Shaping a minibinder against general stress protein 26

Target, general stress protein 26 from Bacillota: MSQEKLKQQIEHILEDSSVGTMATVKKQMPHSRYMTFFHENLTLYTPTNKETDKAEDIEANPYTHIILGYEGEGFGDTYVEYEGKVSFNESQELKDQLWNDRMKLYFDGPNDPKLTILEIKPLHIRLMNKKGESPQELNLS

Starting binder, 86 residues: SRDAALLEILVNDGLSEAEQADLRASLERALGDRARLVFKKGGRQLRVTFRSAEAREITLEIVEVLKSFTKRNGIDPEDIQIALKR

Predicted structure:
């Protein structure tokens, strides 16, 4: 697949799938959980409570691995592997932009002092489990 | 379908049978016939289907049910993920 078509398919999966797994490292041990992601181009964002264990772990080790788009259908259920580096984004403009009704489960509003946005920049992105094809890495240069 | 919406609720640690029954009863009480509820993946995922036109109202009601549900069952809201699919 061409790089242009590969990028289009990856962006399509990011658009169609907002819940994925996020792996972090605590003292050399992996931990993972489901997270809800927003995207802009290839950058991922996830609203997060600063006071959680995962936030502490990310401060200590900012590298993450994310899987998005797998629906449980087995062979040929194409998904994205996303290796990235996390930063904490405190922009009120970004918090306001991402704010939605579902976030009311976690936060009192976009001004909640516990709210931070994890901003994730890609280091490697791969399209996985496409029938008849090996894993394909997107060129990020 | 194009006039239906799907909200997926994923629980990181899953729900016990008692917690699943509690959540189902609470959502049925709040939503009635406006939504269809299906537990998947051994109770780790709940799928809620409803009319697209009602999506905002139903989402807000689900959030209020989840707030009460998590509090009375000692579940951290951070262990619940909510996604709206089109």
């Amino acid at each position: 697949m061409s790089q242009e078509k590969l990028k289009q398919q990856i962006e399509h999966i990011l658009e169609d799938s907002s819940v994925g797994t996020m792996a972090t490292v605590k003292k050399q041990m992996p931990h993972s959980r489901y997270m809800t992601f927003f995207h802009e181009n290839l950058t991922l964002y996830t609203p997060t409570n600063k006071e959680t264990d995962k936030a502490e772990d990310i401060e200590a080790n900012p590298y993450t691995h994310i899987i998005l788009g797998y629906e449980g259908e087995g062979f040929g259920d194409t998904y994205v592997e996303y290796e990235g580096k996390v930063s904490f984004n405190e922009s009120q403009e970004l918090k306001d932009q991402l704010w939605n009704d579902r976030m009311k489960l976690y936060f009192d509003g976009p001004n909640d002092p516990k709210l931070t946005i994890l901003e994730i920049k890609p280091l490697h992105i791969r399209l996985m489990n496409k029938k008849g094809e090996s894993p394909q890495e997107l060129n990020l240069s | 379908s194009r006039d239906a919406a799907l909200l997926e609720i994923l629980v990181n640690d899953g729900l016990s049978e008692a917690e699943q029954a509690d959540l189902r009863a609470s959502l049925e009480r709040a939503l009635g016939d406006r939504a269809r509820l299906v537990f998947k993946k051994g109770g780790r995922q709940l799928r809620v289907t409803f009319r697209s036109a009602e999506a905002r109202e139903i989402t807000l009601e689900i959030v209020e049910v989840l707030k009460s549900f998590t509090k009375r069952n000692g579940i951290d809201p951070e262990d619940i993920q909510i996604a709206l699919k089109r």

The target's site combines a strand surface (Val19, Arg33 to Thr36) with a helical stretch (Asp101 to Tyr106), bordered by Lys54 and Glu71. The binder meets it with its second helix, fourth strand and loops. All structures and effects described here come from computation, not measurement.

Each design makes substitutions in the parent, the best binder so far. Residues are the binder's unless assigned to the target.

1. Problem: Rate tyrosine in place of Arg56 and arginine in place of Lys85 as a modification to binding. Solution: Harmful, the prediction says. Arg85 keeps the salt bridge to target Glu71, but Tyr56 only rests against target Asp101, where arginine pairs charges. That lost pairing may explain the decline.

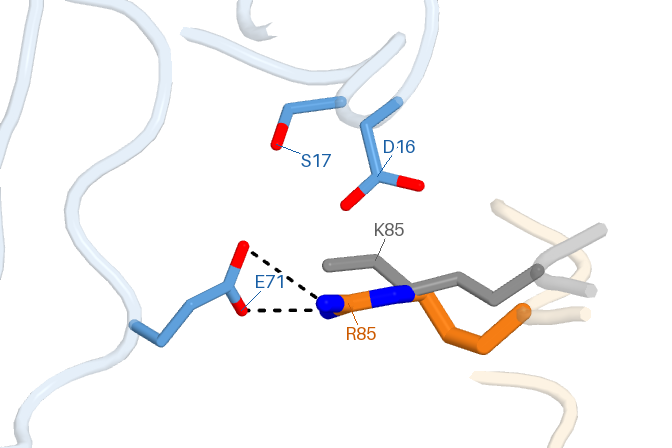
Arginine (orange, new) in place of Lys85 (gray, old), with target Asp16, Ser17 and Glu71 in blue. Throughout, dashed lines are the polar contacts of just the one model drawn; the discussion ignores those that don't recur across predictions.

2. Problem: Would one anticipate weaker binding with leucine in place of Arg56, proline in place of Leu60 and isoleucine in place of Leu66? Solution: Yes, weaker binding is predicted. The salt bridge to target Asp101 disappears and position 60 loses target Lys104, while Ile66 still meets target Leu105. Proline may also distort the helix.

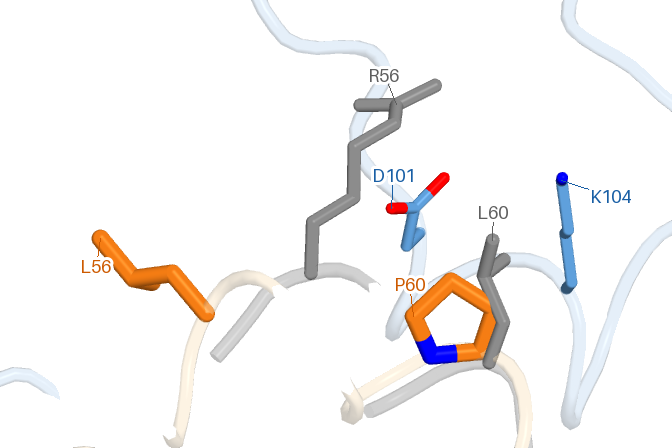
Proline in place of Leu60 and leucine in place of Arg56, with target Asp101 and Lys104.

3. Problem: Classify binding as increased, decreased or unchanged with proline in place of Arg56, tryptophan in place of Val63 and methionine in place of Ala83. Solution: Greatly decreased, as modelled. No reliable pose emerges, so contacts cannot explain it. A helix proline and tryptophan's bulk near target Leu105 are plausible causes.

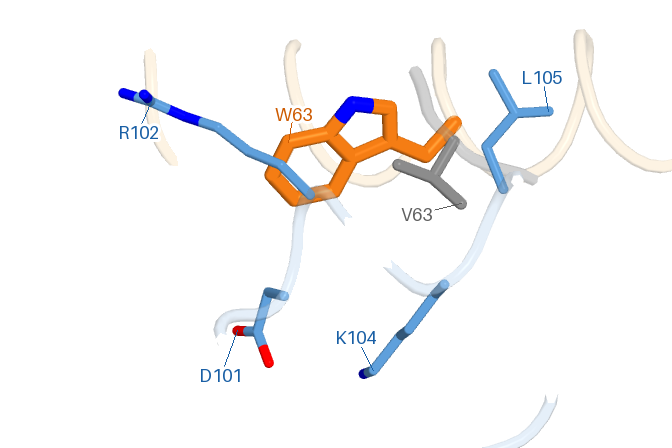
Tryptophan in place of Val63, with target Asp101, Arg102, Lys104 and Leu105.

4. Problem: Would you expect phenylalanine, glutamine, glycine and valine in place of Leu66, Lys67, Pro77 and Leu84, respectively, to destabilise the complex? Solution: Yes, severe destabilisation is expected. Positions 66 and 67 keep their contacts and Val84 reaches target Arg102, but Gly77 only grazes target Leu105. Losing proline's packing and rigidity may contribute.

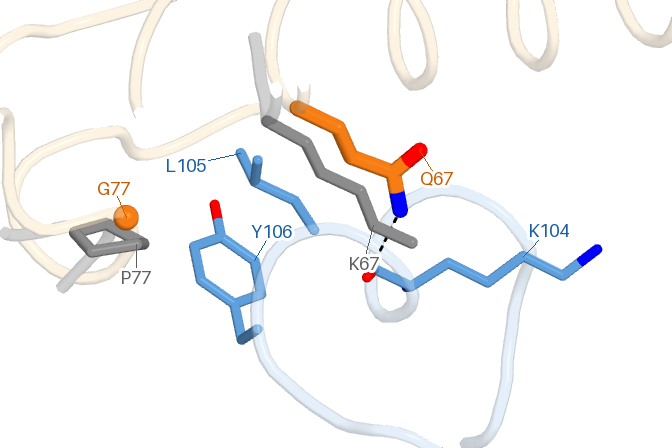
Glutamine in place of Lys67 and glycine in place of Pro77, with target Lys104, Leu105 and Tyr106.

5. Problem: Tell me whether alanine in place of both Val63 and Glu78, threonine in place of Ile82 and lysine in place of Ala83 affect binding. Solution: They seem to: predicted binding weakens sharply. The pose is uncertain, but the substitutions remove the charge that pairs with target Lys54 and shrink two hydrophobic partners of target Leu105.

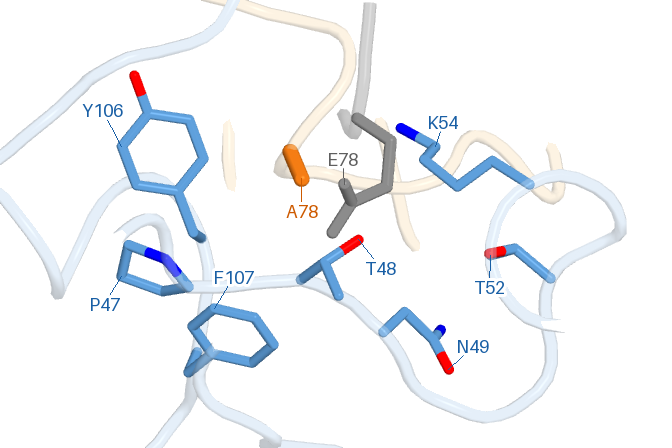
Alanine in place of Glu78, with target residues including Thr48, Thr52 and Lys54.

6. Problem: With leucine in place of both Glu8 and Thr59, and valine in place of Thr70, does the binder hold on any differently? Solution: Yes, it is predicted to hold better and becomes the parent. Leu59 lies against target Asp101 and Arg102, which threonine hardly reaches, perhaps covering their side-chain carbons. Positions 8 and 70 make no lasting contact before or after, though they may help indirectly.

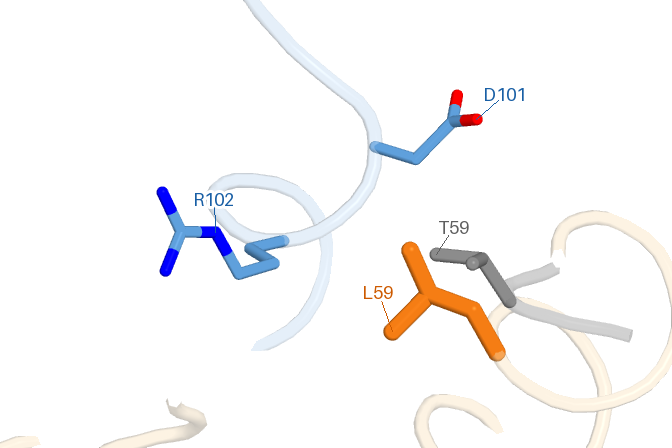
Leucine in place of Thr59, with target Asp101 and Arg102.

7. Problem: Rate proline in place of Leu66 together with glycine in place of Ala83. Solution: Very harmful, by prediction. No dependable pose results. In the parent these residues touch target Leu105 and Val19, respectively; proline may break the helix, and glycine may loosen the strand.

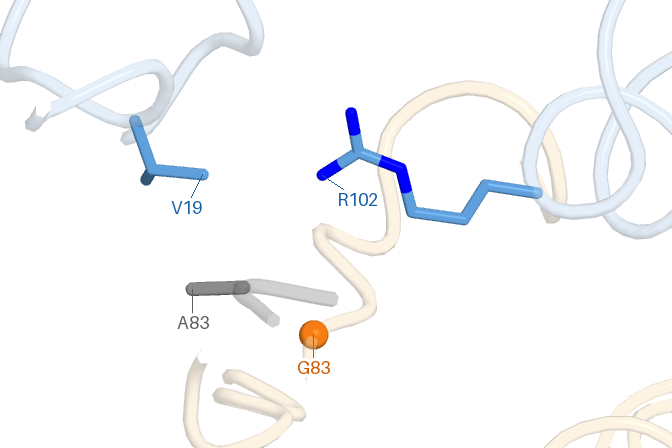
Glycine in place of Ala83, overlaid on the parent's pose, with target Val19 and Arg102.

8. Problem: Would one anticipate weaker binding with aspartate in place of Thr49 and tyrosine in place of Phe50? Solution: No, better binding is predicted, and both carry forward. Neither third-strand position steadily touches the target in either design, so contacts leave the gain unexplained.

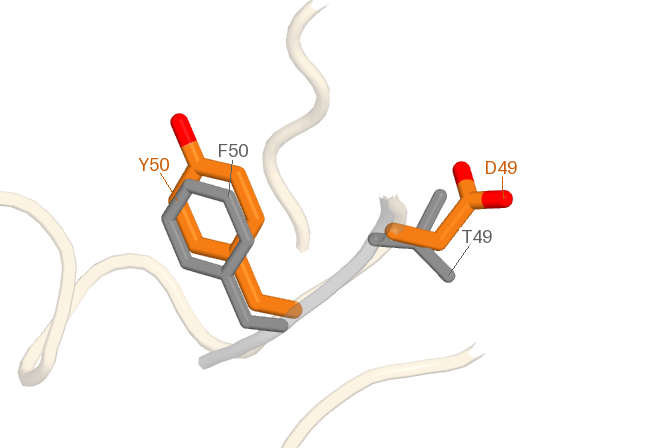
Aspartate in place of Thr49 and tyrosine in place of Phe50, with no target residue near enough to draw.

9. Problem: Classify the effect on binding of tyrosine in place of both Leu10 and Ile80, with glycine in place of Ala83. Solution: A large computed decrease. Tyr10 preserves leucine's contacts. Tyr80 keeps the backbone hydrogen bond to target Tyr106 but leaves target Leu105, and Gly83 scarcely reaches target Val19. Poorer hydrophobic packing is a plausible cause.

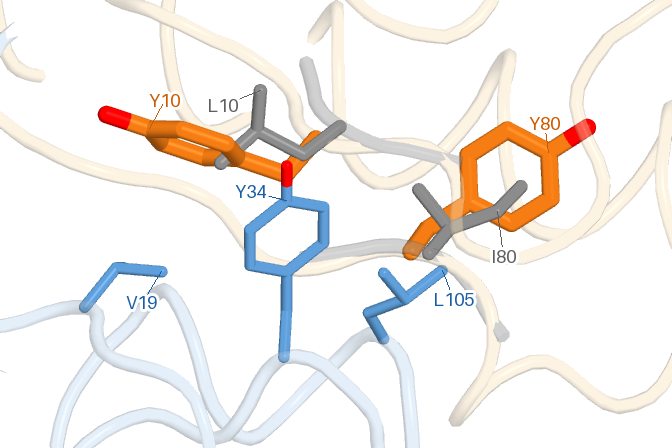
Tyrosine in place of Leu10 and Ile80, with target Val19, Tyr34 and Leu105.

10. Problem: Would you expect glutamate in place of Leu10 and methionine in place of Leu60 to destabilise the complex? Solution: Yes, markedly, as modelled. Met60 adds contact with target Lys104, while Glu10 keeps target Tyr34 but loses target Val19. A carboxylate probably suits that nonpolar patch poorly.

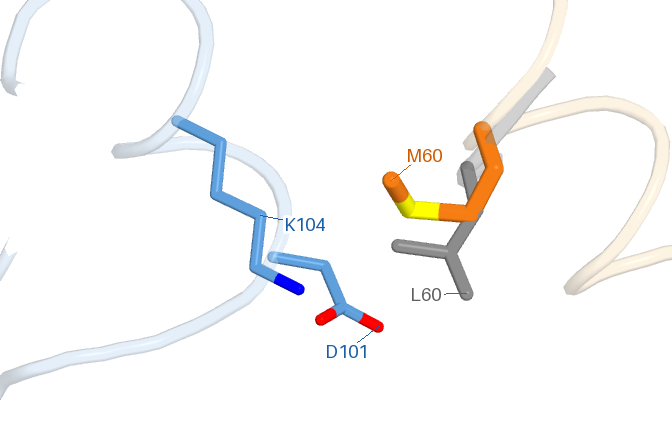
Methionine in place of Leu60, with target Asp101 and Lys104.

11. Problem: Tell me whether asparagine in place of Leu10 and aspartate in place of Ser26 affect binding. Solution: They seem to: predicted binding weakens greatly. Asn10 leaves target Tyr34 and only brushes target Val19, suggesting that this loop loses its grip. Position 26, in the first helix, has no steady contact either way.

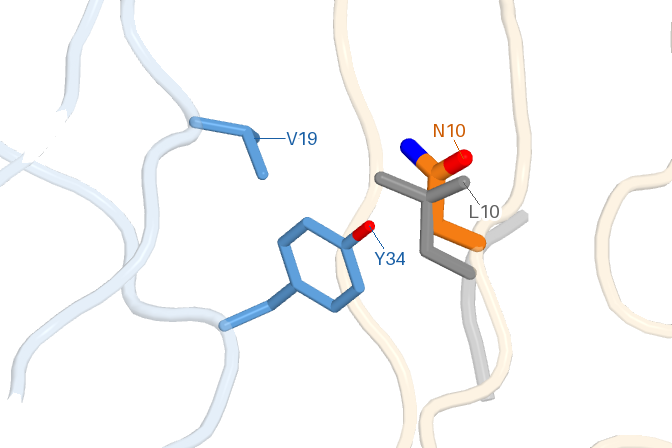
Asparagine in place of Leu10, with target Val19 and Tyr34.

12. Problem: With asparagine in place of Leu10 and glutamate in place of Val38, does the binder hold on differently? Solution: Yes, its modelled hold is far weaker. Position 38, in the second strand, stays off the interface. Asn10 again gives up leucine's packing, and new hydrogen bonds from Gln81 and Lys85 to the target backbone apparently cannot compensate.

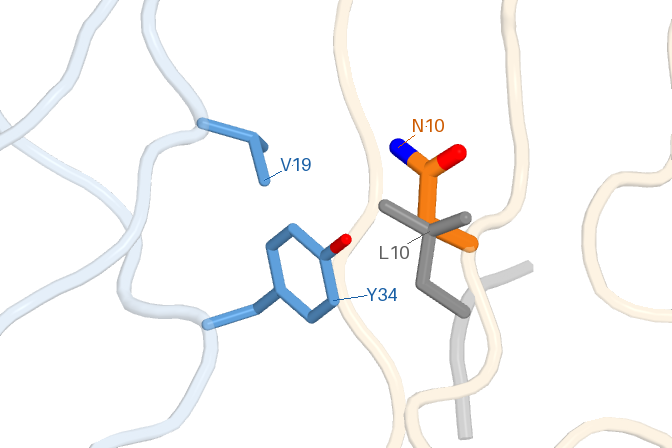
Target Val19 and Tyr34, shown with asparagine in place of binder Leu10.

13. Problem: Rate arginine, proline, phenylalanine and lysine in place of Lys67, Glu78, Ile82 and Leu84, respectively. Solution: Very harmful, the computation suggests. Without a trustworthy pose, the causes are conjecture. Proline cannot reproduce Glu78's bonds to target Thr48, Asn49 and Lys54, while Phe82 might crowd target Arg102 and Lys84 repel it.

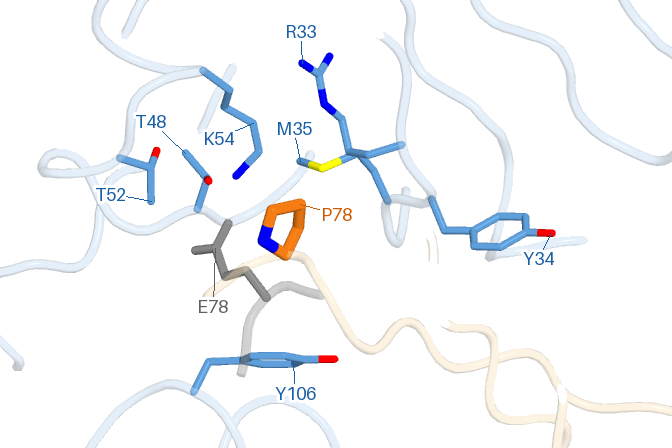
Proline in place of Glu78, overlaid on the parent's pose, with target residues including Thr48, Thr52 and Lys54.

14. Problem: Would one anticipate weaker binding with asparagine, arginine, glutamate and aspartate in place of Leu10, Val11, Asn12 and Ser26, respectively? Solution: No, better binding is predicted, making this the parent. Asn10 takes over Asn12's role, lying against target Arg33 and hydrogen bonding to the backbone of target Tyr34, which Leu8 now also touches. Arg11, Glu12 and Asp26 make no lasting contact. Only Arg11 and Glu12 distinguish this from design 11, so one or both probably reposition the loop.

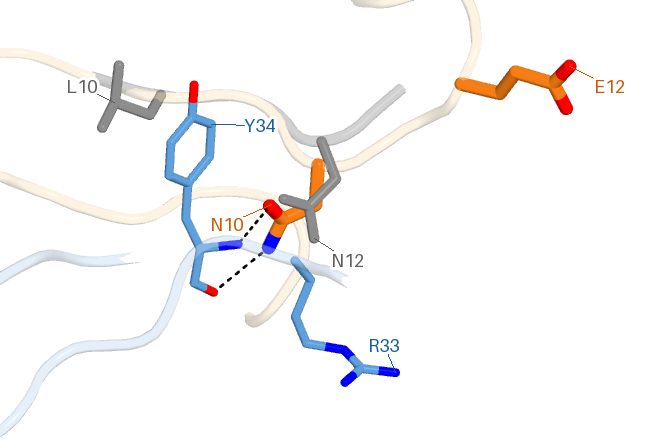
Asparagine in place of Leu10 and glutamate in place of Asn12, with the earlier binder overlaid on the new pose beside target Arg33 and Tyr34.

15. Problem: Classify the effect on binding of tyrosine, glutamate, asparagine and leucine in place of Ile9, Asn10, Leu60 and Ala83, respectively. Solution: A steep predicted decrease. Leu83 gains target Tyr34, Asn60 retains target Asp101, and position 9 loses only a glancing contact. Glu10 forfeits all of asparagine's interactions, perhaps the main cost.

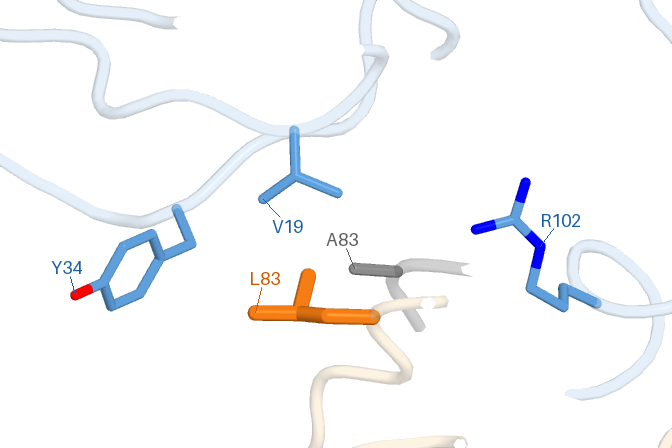
Leucine in place of Ala83, with target Val19, Tyr34 and Arg102.

16. Problem: Would you expect glutamate, phenylalanine, lysine and valine in place of Leu8, Tyr50, Glu61 and Pro77, respectively, to destabilise the complex? Solution: Yes, strong destabilisation is expected. Val77 keeps proline's contacts, and positions 50 and 61 stay off the interface. Glu8 loses target Val19 and Glu78 lets go of target Thr48; either may matter.

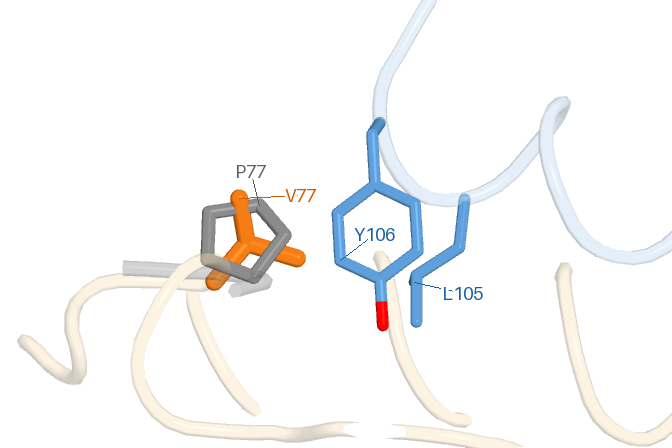
Valine in place of Pro77, with target Leu105 and Tyr106.

The best overall is design 14, which inherits the substitutions of designs 6 and 8. Its modelled interface is confident, and it is predicted to bind far better than the starting binder.

Final sequence: SRDAALLLINREDGLSEAEQADLRADLERALGDRARLVFKKGGRQLRVDYRSAEAREILLEIVEVLKSFVKRNGIDPEDIQIALKR

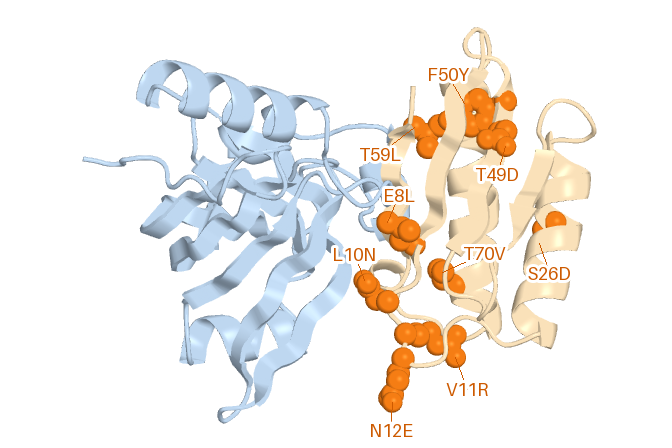
The final complex, target pale blue and binder pale orange, with side chains that differ from the start as orange spheres.

Against the target's helix, the predictions favor nonpolar side chains (Leu59, Leu60, Val63, Leu66, Pro77, Ile82 and Leu84), supported by backbone hydrogen bonds from Ile80 and Ile82. On the target's strands, they favor hydrophobic cover from Leu8 and Ala83, and amides for hydrogen bonding: Gln81 to target Thr36 and Asn10 to target Tyr34. Asn10 is favored only alongside Arg11 and Glu12; in the original loop, leucine fares best.

They also favor complementary charges: Arg56 for target Asp101, Lys85 for target Glu71, and Glu78 for target Lys54, with a hydrogen bond to target Thr48. They disfavor designs with proline in the second helix, glycine at 77 or 83, or glutamate at 10. Because every design combines substitutions, each single-position preference remains an inference.